Designing an antibody against the cwf23 J domain

The target is the J domain of pre-mRNA-splicing factor cwf23 from Schizosaccharomyces pombe. The site lies mostly on its helices and extends into nearby loops.

Target sequence: DYYELLGINEDAQDQEIHRAWRKTSLKYHPDKNPNDPKAAEKFHMLQLAYNALIDVQLRKAYDSER

Starting antibody Fv: VH: QVQLQESGPGLVKPSQTLSLTCSFSGFSLSSDDEEVGWIRQPSGKGLEWLAHISVGDYTLYNPSLKSRLTISKDTSKNQVSLKITSVTAADTAVYFCAHSDLKIQATDYWGQGTLVTVSS VL: DIQMTQSTSSLSASVGDRVTITCRASQSVSRFLNWYQQKPGKAVKLLIYYTSNLHSGVPSRFSGSGSGTDYTLTISSLQQEDFATYFCQQVPRPPATFGQGTKLEIK

Co-folded model of the target and the binder:
């Protein structure tokens, strides 16, 4: 669940989504975690969650299929 | 009152390492909503973000320059430093340090900048 | 990287004019678009964050709008102190990138 990955409520607004993604993704950023496949996987999943929730149309599609 | 002040060498010879220090006051870089970073502006050109550092020692670098950059902080002195290795004339610019607030997702306070010239 | 384009590098205008400065992103930045003001020898000032929110102390003659890839900064009645260079910045897609600037000059 993308909301759980980012640690935000299902009614979060765009600015909260971006803020949460920025904080969570920096922990796993490749610059801090070189050659760490678990960190790379987490970073990728956080990017997927962010991309799906920050775009109005993609978010509507995601929410309808949950 | 948030203030940031850049300090640098003014003149650096090619191939040397450029070292910059940002001293700040009015905040302590103690919240995970705060970042301090470096932006540069070559004469007559646009702004180029270089790096930033946060309270958790999380750093992010401009990928095009990453191999030459190191950002660090000394929170006991309210300082953030940047090193750029192997400088060339292309590194001649005004260098700004700046505070960013993640709650508004913007760089809300900037220093006045310090000029660094790379010349033999 | 997201390219930020300010198609106009220089504008001439008179005090009292309404001025619009544009910024286009190479892909959507989902309204995470900031505007900054730069004057020679002075610290850069944040004017507007998240497309349309005025930063503290910014006069109400400044406003921003836009969505997707296209954003504007408007100065409704230009004042003498507004002659400066204006930069847009996208935030949501690291690295944060700036437009190349639009210089606003006295006509």
């Amino acid at each position: 669940d993308y909301y759980e990955l980012l640690g935000i409520n299902e009614d979060a607004q765009d600015q909260e989504i971006h803020r949460a993604w920025r904080k969570t993704s920096l922990k796993y950023h490749p610059d801090k975690n070189p050659n760490d496949p678990k960190a790379a996987e987490k970073f990728h999943m956080l990017q997927l969650a962010y991309n799906a929730l920050i775009d109005v149309q993609l978010r509507k599609a995601y929410d309808s299929e949950r | 009152q948030v203030q940031l002040q850049e300090s640098g060498p003014g003149l650096v010879k090619p191939s040397q390492t450029l070292s910059l220090t940002c001293s700040f006051s009015g905040f302590s870089l103690s919240s995970d909503d705060e970042e301090v970073g470096w932006i540069r502006q070559p004469s007559g050109k646009g702004l180029e973000w270089l790096a930033h550092i946060s309270v958790g020692d999380y750093t992010l670098y401009n990928p095009s320059l990453k191999s030459r950059l190191t950002i660090s902080k000394d929170t006991s002195k309210n300082q953030v430093s940047l090193k750029i290795t192997s400088v060339t004339a292309a590194d001649t610019a005004v260098y700004f340090c700046a505070h960013s607030d993640l709650k508004i997702q913007a760089t809300d306070y900037w220093g006045q900048g310090t000029l660094v010239t790379v010349s033999s | 990287d997201i390219q930020m384009t300010q198609s106009t590098s220089s504008l001439s205008a008179s005090v009292g004019d309404r001025v619009t400065i544009t910024c286009r992103a190479s892909q959507s930045v989902s309204r995470f678009l900031n505007w900054y003001q730069q004057k020679p020898g002075k610290a850069v000032k944040l004017l507007i964050y998240y497309t349309s929110n005025l930063h503290s102390g910014v006069p109400s003659r400044f406003s921003g709008s836009g969505s997707g890839t296209d954003y504007t900064l408007t100065i409704s009645s230009l004042q003498q102190e507004d002659f400066a260079t204006y930069f847009c910045q996208q935030v949501p897609r690291p690295p944060a990138t700036f437009g190349q600037g639009t210089k606003l000059e006295i006509k």

All structures and binding outcomes here are computed predictions, not measurements. Binder residues are marked heavy or light, and numbering runs sequentially along each chain. Each round changes the incumbent, the best design so far. The first incumbent is the starting antibody, which the model cannot place reliably on the target.

1. Light Y50F removes a hydroxyl in CDR-L2, where no contacts can be assigned. In the model, does it tighten or loosen the complex? It loosens it. The variant also lacks a dependable placement, so the hydroxyl's role is unclear. The incumbent stays.

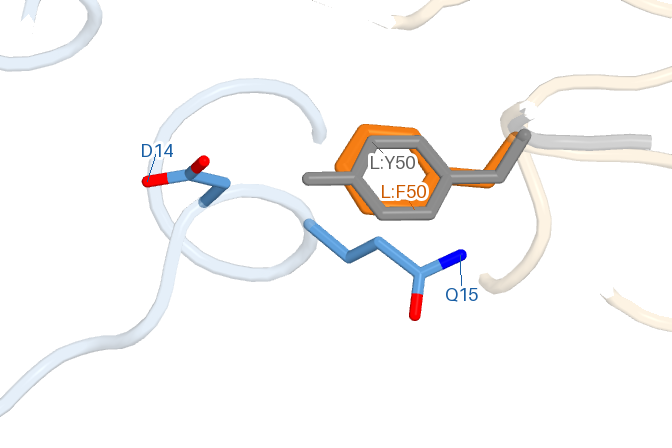
Light Y50F near target D14 and Q15, with the old side chain gray, the new one orange and target residues blue. Only one of the repeated predictions is pictured each time, with dashes for its possible hydrogen bonds; the text follows the consensus of the predictions, so the two can differ.

2. Heavy D32Q replaces a CDR-H1 acid, its partners unknown, with a neutral amide. How does it look for binding? Poor; predicted binding deteriorates, and the change is dropped. The charge may matter, but there is no trustworthy structure to show why.

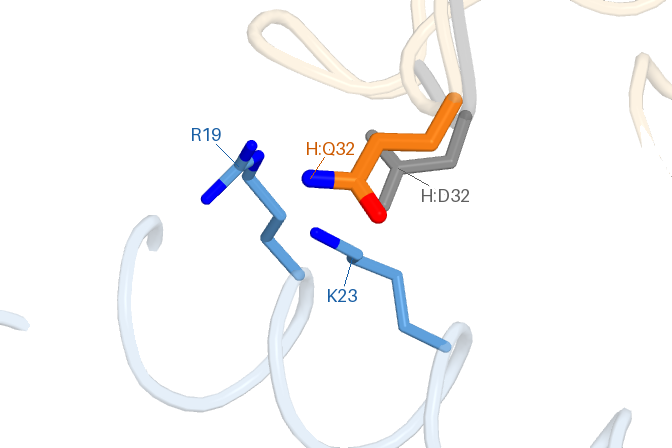
Heavy D32Q near target R19 and K23.

3. Heavy D33E lengthens the neighboring acid, also without assigned contacts. Does it reduce the modelled hold on the target? Yes, the hold is reduced, so aspartate stays. Placement remains uncertain, but since the charge is preserved, length or local conformation may matter.

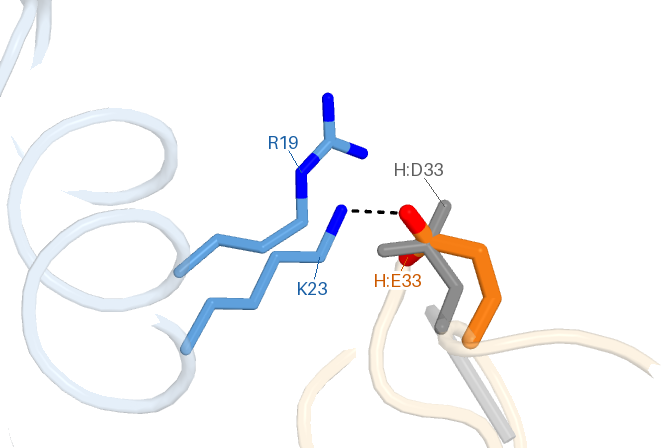
Heavy D33E near target R19 and K23.

4. Heavy G56A adds a methyl group to a CDR-H2 glycine with no known partner. Does the computed complex tighten or loosen? Neither; it is about the same and still poorly defined. The incumbent stays.

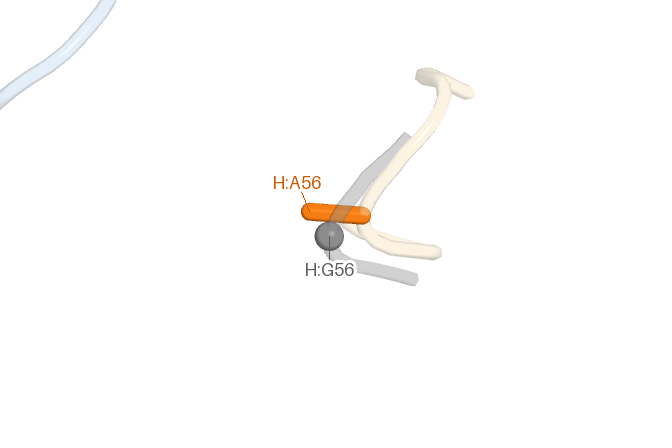
Heavy G56A, with no target residue close enough to draw.

5. Heavy D33Q/light N53T neutralizes a CDR-H1 acid and puts threonine in CDR-L2; neither old residue has established contacts. What are the prospects for binding? Poor; predicted binding declines, and both changes are discarded. With the variant's placement unresolved, neither can be singled out.

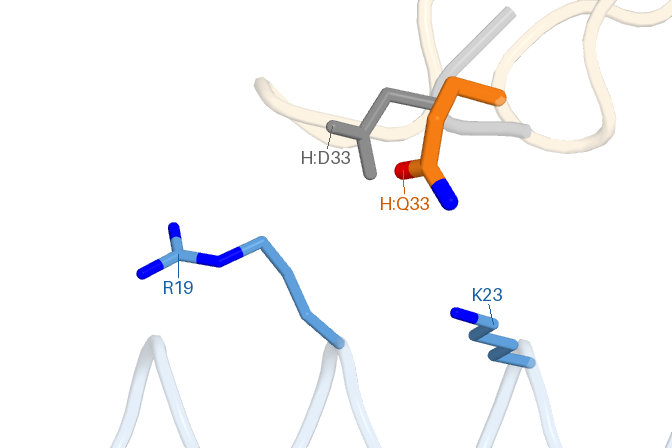
Heavy D33Q near target R19 and K23.

6. Heavy L102E/Q105E puts acids at CDR-H3 positions whose partners are undetermined. Is the predicted hold reduced? Yes, and the incumbent stays. No reliable contacts explain this, though extra negative charge is apparently not useful everywhere.

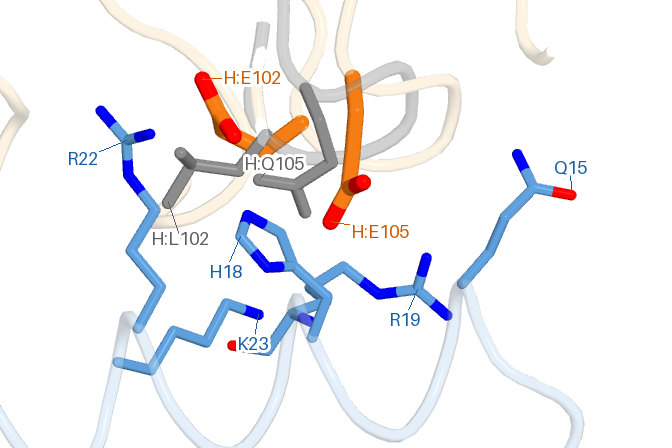
Heavy L102E/Q105E near target Q15, H18, R19, R22 and K23.

7. Light P92A replaces a CDR-L3 proline that has no assignable contacts. Does the modelled complex tighten or loosen? It tightens greatly, and the variant becomes the incumbent. The antibody now has a defined placement, with a backbone hydrogen bond from light A92 to target Y50. Proline restricts the backbone, so its removal plausibly lets the loop fit the site.

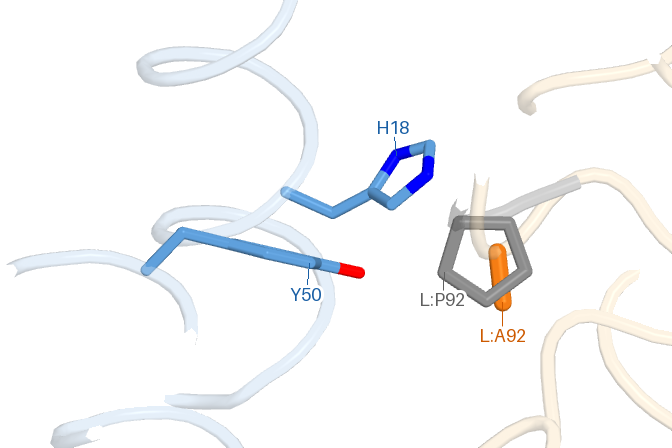
Light P92A near target H18 and Y50.

8. Heavy D33Q, now alone, removes an acid that forms salt bridges with target R19 and K23. How does binding fare? Poorly; it is predicted to weaken, so aspartate stays. Glutamine finds no lasting partner. Heavy D32 also loses its packing against target K23, as does heavy Y58 against target K27, suggesting that the bridges steady the surrounding loops.

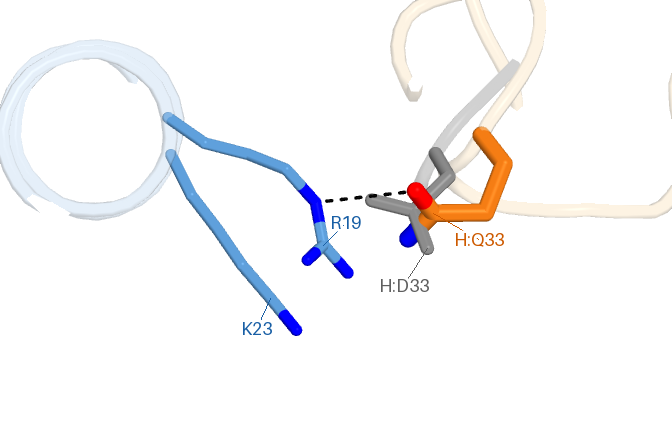
Heavy D33Q beside target R19 and K23.

9. Light Y50T swaps a ring resting against target Q15 for a small polar side chain. Does it reduce the computed hold? Yes, sharply, and the incumbent stays. Threonine still touches target Q15 and adds a hydrogen bond to it, so the contacts do not explain the loss. The ring's bulk may support the local shape.

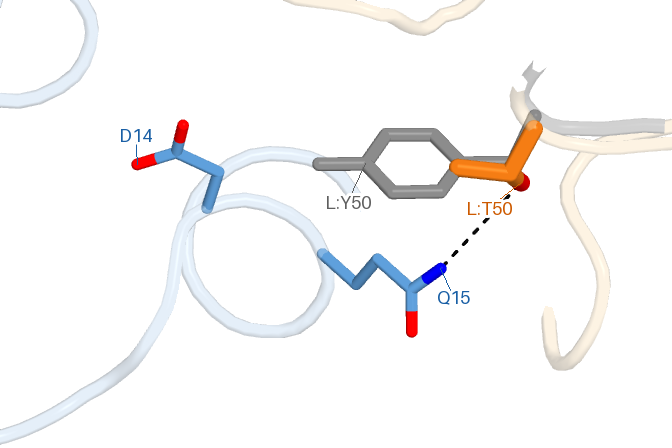
Light Y50T near target D14 and Q15.

10. Heavy L102Q/light Y50T replaces a leucine lying against target R22 and K23, along with the tyrosine against target Q15. Is the modelled complex tighter or looser? Far looser, so neither change is kept. Heavy Q102 hydrogen-bonds to target R22 and light T50 to target Q15, but both positions lose their packing. Light Y50T is very costly alone, leaving the glutamine's effect unknown.

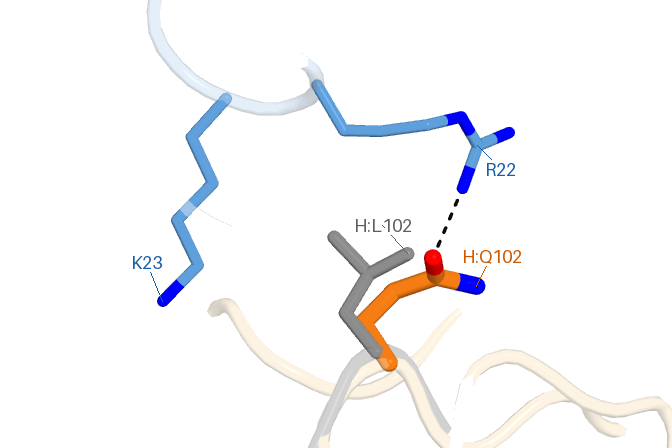
Heavy L102Q near target R22 and K23.

11. Light F32K puts lysine in place of a CDR-L1 ring nestled against target D14, Q15, H18 and I54. How does it look for binding? Very poor; predicted binding falls steeply, and the incumbent stays. The model can no longer position the antibody reliably. A flexible, charged chain probably cannot replace the ring's broad surface, even with a target acid nearby.

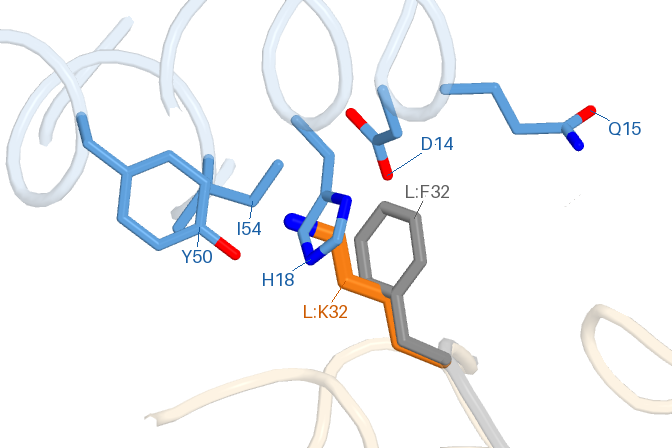
Light F32K laid onto the earlier design's pose, near target D14, Q15, H18, Y50 and I54.

12. Heavy D32Y/light V91Q removes an acid that touches and salt-bridges target K23, and a CDR-L3 valine whose backbone hydrogen-bonds to target H18. Does the predicted hold suffer? Yes, severely, and both changes are dropped. The placement again becomes uncertain. Losing the acid is a plausible cause, consistent with round 2, but a disturbed CDR-L3 could also contribute.

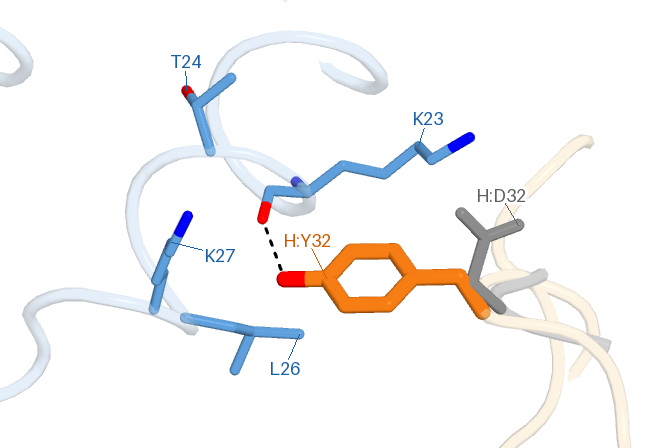
Heavy D32Y near target K23, T24, L26 and K27.

13. Heavy Q105S shortens a CDR-H3 residue that leans on target H18 and hydrogen-bonds to it. In the model, does the complex tighten or loosen? It tightens, giving a new incumbent. Serine keeps the hydrogen bond without the packing. The shorter side chain may make that bond with less crowding or less loss of flexibility.

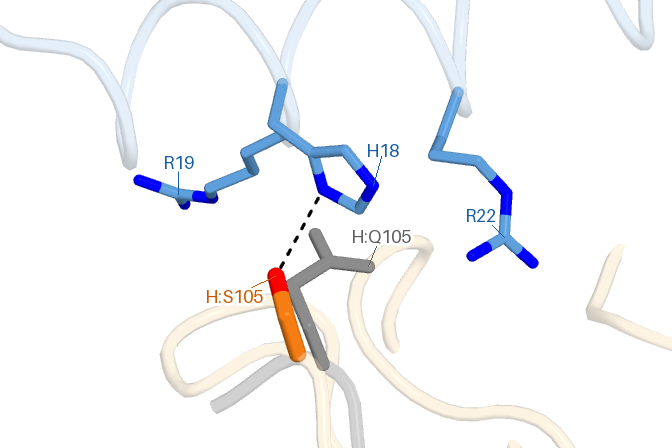
Heavy Q105S near target H18, R19 and R22.

14. Heavy I104V/S105D trims an isoleucine that grazes target Q15 and replaces the serine bonded to target H18. What is the outlook for binding? Poor; computed binding deteriorates, and the incumbent stays. Heavy D105 touches and hydrogen-bonds to target H18 and gains a salt bridge with target R22. However, heavy V104 has no persistent contact, and heavy L102 loses its packing against target K23. The loop may shift at a cost the bridge cannot repay, though either change could be responsible.

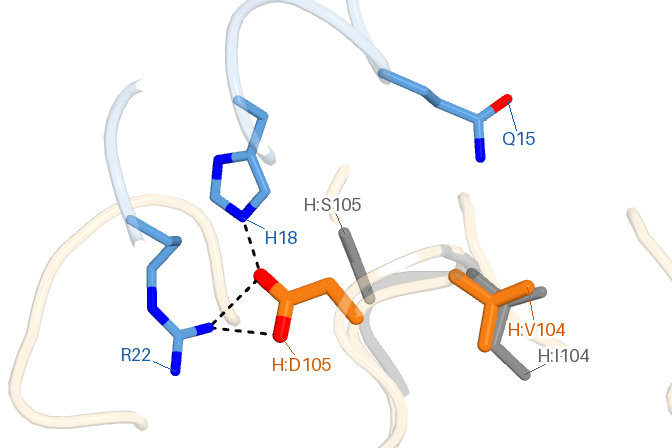
Heavy I104V/S105D near target Q15, H18 and R22.

15. Heavy S54T/light S30Y enlarges a CDR-H2 serine that brushes target L26 and a CDR-L1 serine that just reaches target D14 and I54. Does it reduce the modelled hold? No, the hold becomes firmer, and both changes enter the incumbent. Light Y30 lies against target I54 and D55 and hydrogen-bonds to the latter, while heavy T54 still only skims target L26. The contacts suggest a contribution from tyrosine, but neither change is tested alone.

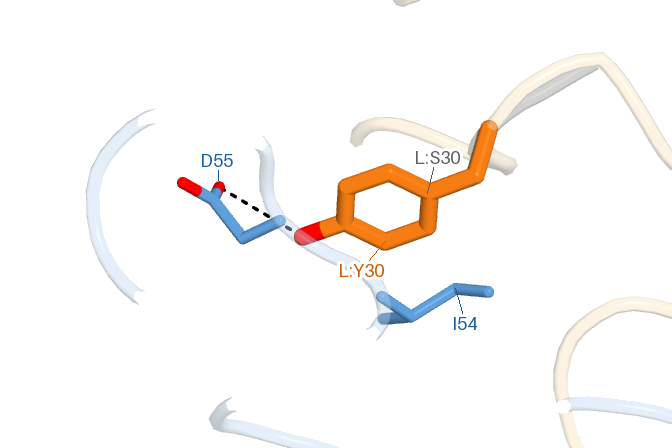
Light S30Y near target I54 and D55.

16. Light R93Q replaces a CDR-L3 arginine that rests on target Y50 and hydrogen-bonds to target N51. Does the computed complex tighten or loosen? Neither appreciably, so arginine stays. Glutamine instead touches target W21 and hydrogen-bonds to target Q47, apparently a roughly even trade.

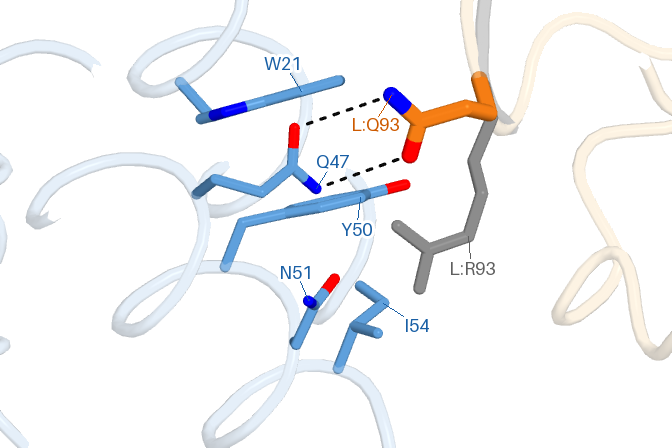
Light R93Q near target W21, Q47, Y50, N51 and I54.

17. Light A92P restores proline where the alanine backbone hydrogen-bonds to target Y50. How does it look for binding? Poor; predicted binding weakens, and alanine stays. The backbone bond survives, so it cannot by itself explain alanine's advantage. Heavy H52 gains a hydrogen bond to target R22 and light Y50 to target D14, but light R93 no longer rests on target Y50. This fits the idea that proline imposes a less suitable loop shape.

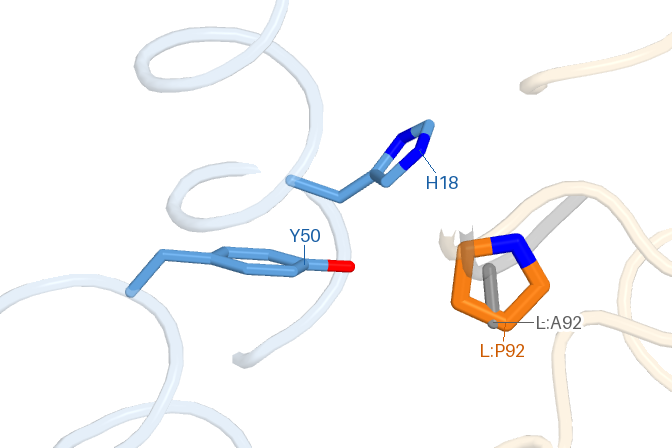
Light A92P near target H18 and Y50.

The best design overall comes from round 15 and carries heavy S54T/Q105S and light S30Y/P92A. It is predicted to bind far better than the start, with a well-defined interface.

Final sequence: VH: QVQLQESGPGLVKPSQTLSLTCSFSGFSLSSDDEEVGWIRQPSGKGLEWLAHITVGDYTLYNPSLKSRLTISKDTSKNQVSLKITSVTAADTAVYFCAHSDLKISATDYWGQGTLVTVSS VL: DIQMTQSTSSLSASVGDRVTITCRASQSVYRFLNWYQQKPGKAVKLLIYYTSNLHSGVPSRFSGSGSGTDYTLTISSLQQEDFATYFCQQVARPPATFGQGTKLEIK

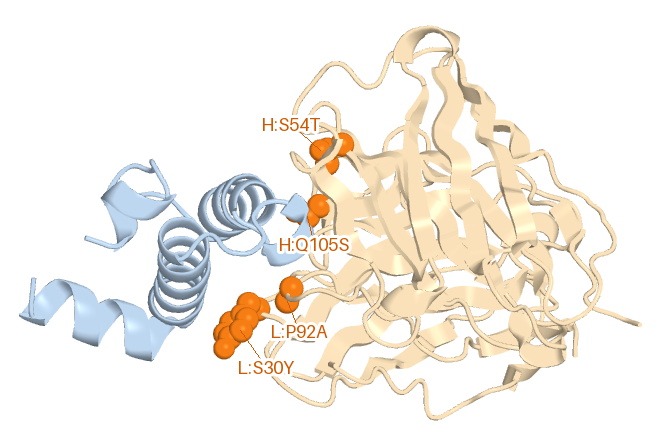
The final complex, with the target pale blue, the binder pale orange and side chains that differ from the start as orange spheres.

The predictions favor short acids at heavy 32 and 33, facing the basic patch of target R19 and K23. They also favor aromatic rings at light 32 and 50 around target Q15, alanine over proline at light 92, and a small hydrogen-bonding serine at heavy 105 beside target H18. Light Y30, reaching target I54 and D55, is favored in combination with heavy T54. Light 93 accepts arginine or glutamine.

Other modelled contacts have no individual test. Heavy E35 and K66 form salt bridges with target R22 and D31, respectively. Heavy Y58 and L60 cover target L26, heavy L102 lies along target R22 and K23, and light P94 meets target W21. The backbones of heavy D57 and light V91 bond to target K32 and H18, respectively.

The predictions argue against neutralizing the CDR-H1 acids, lengthening heavy D33, removing the light Y50 hydroxyl, or trading the light-chain rings for small or charged residues. Variants with added CDR-H3 acids also fare worse in the model. On this target, a new hydrogen bond or salt bridge does not guarantee better predicted binding, especially when existing packing is lost.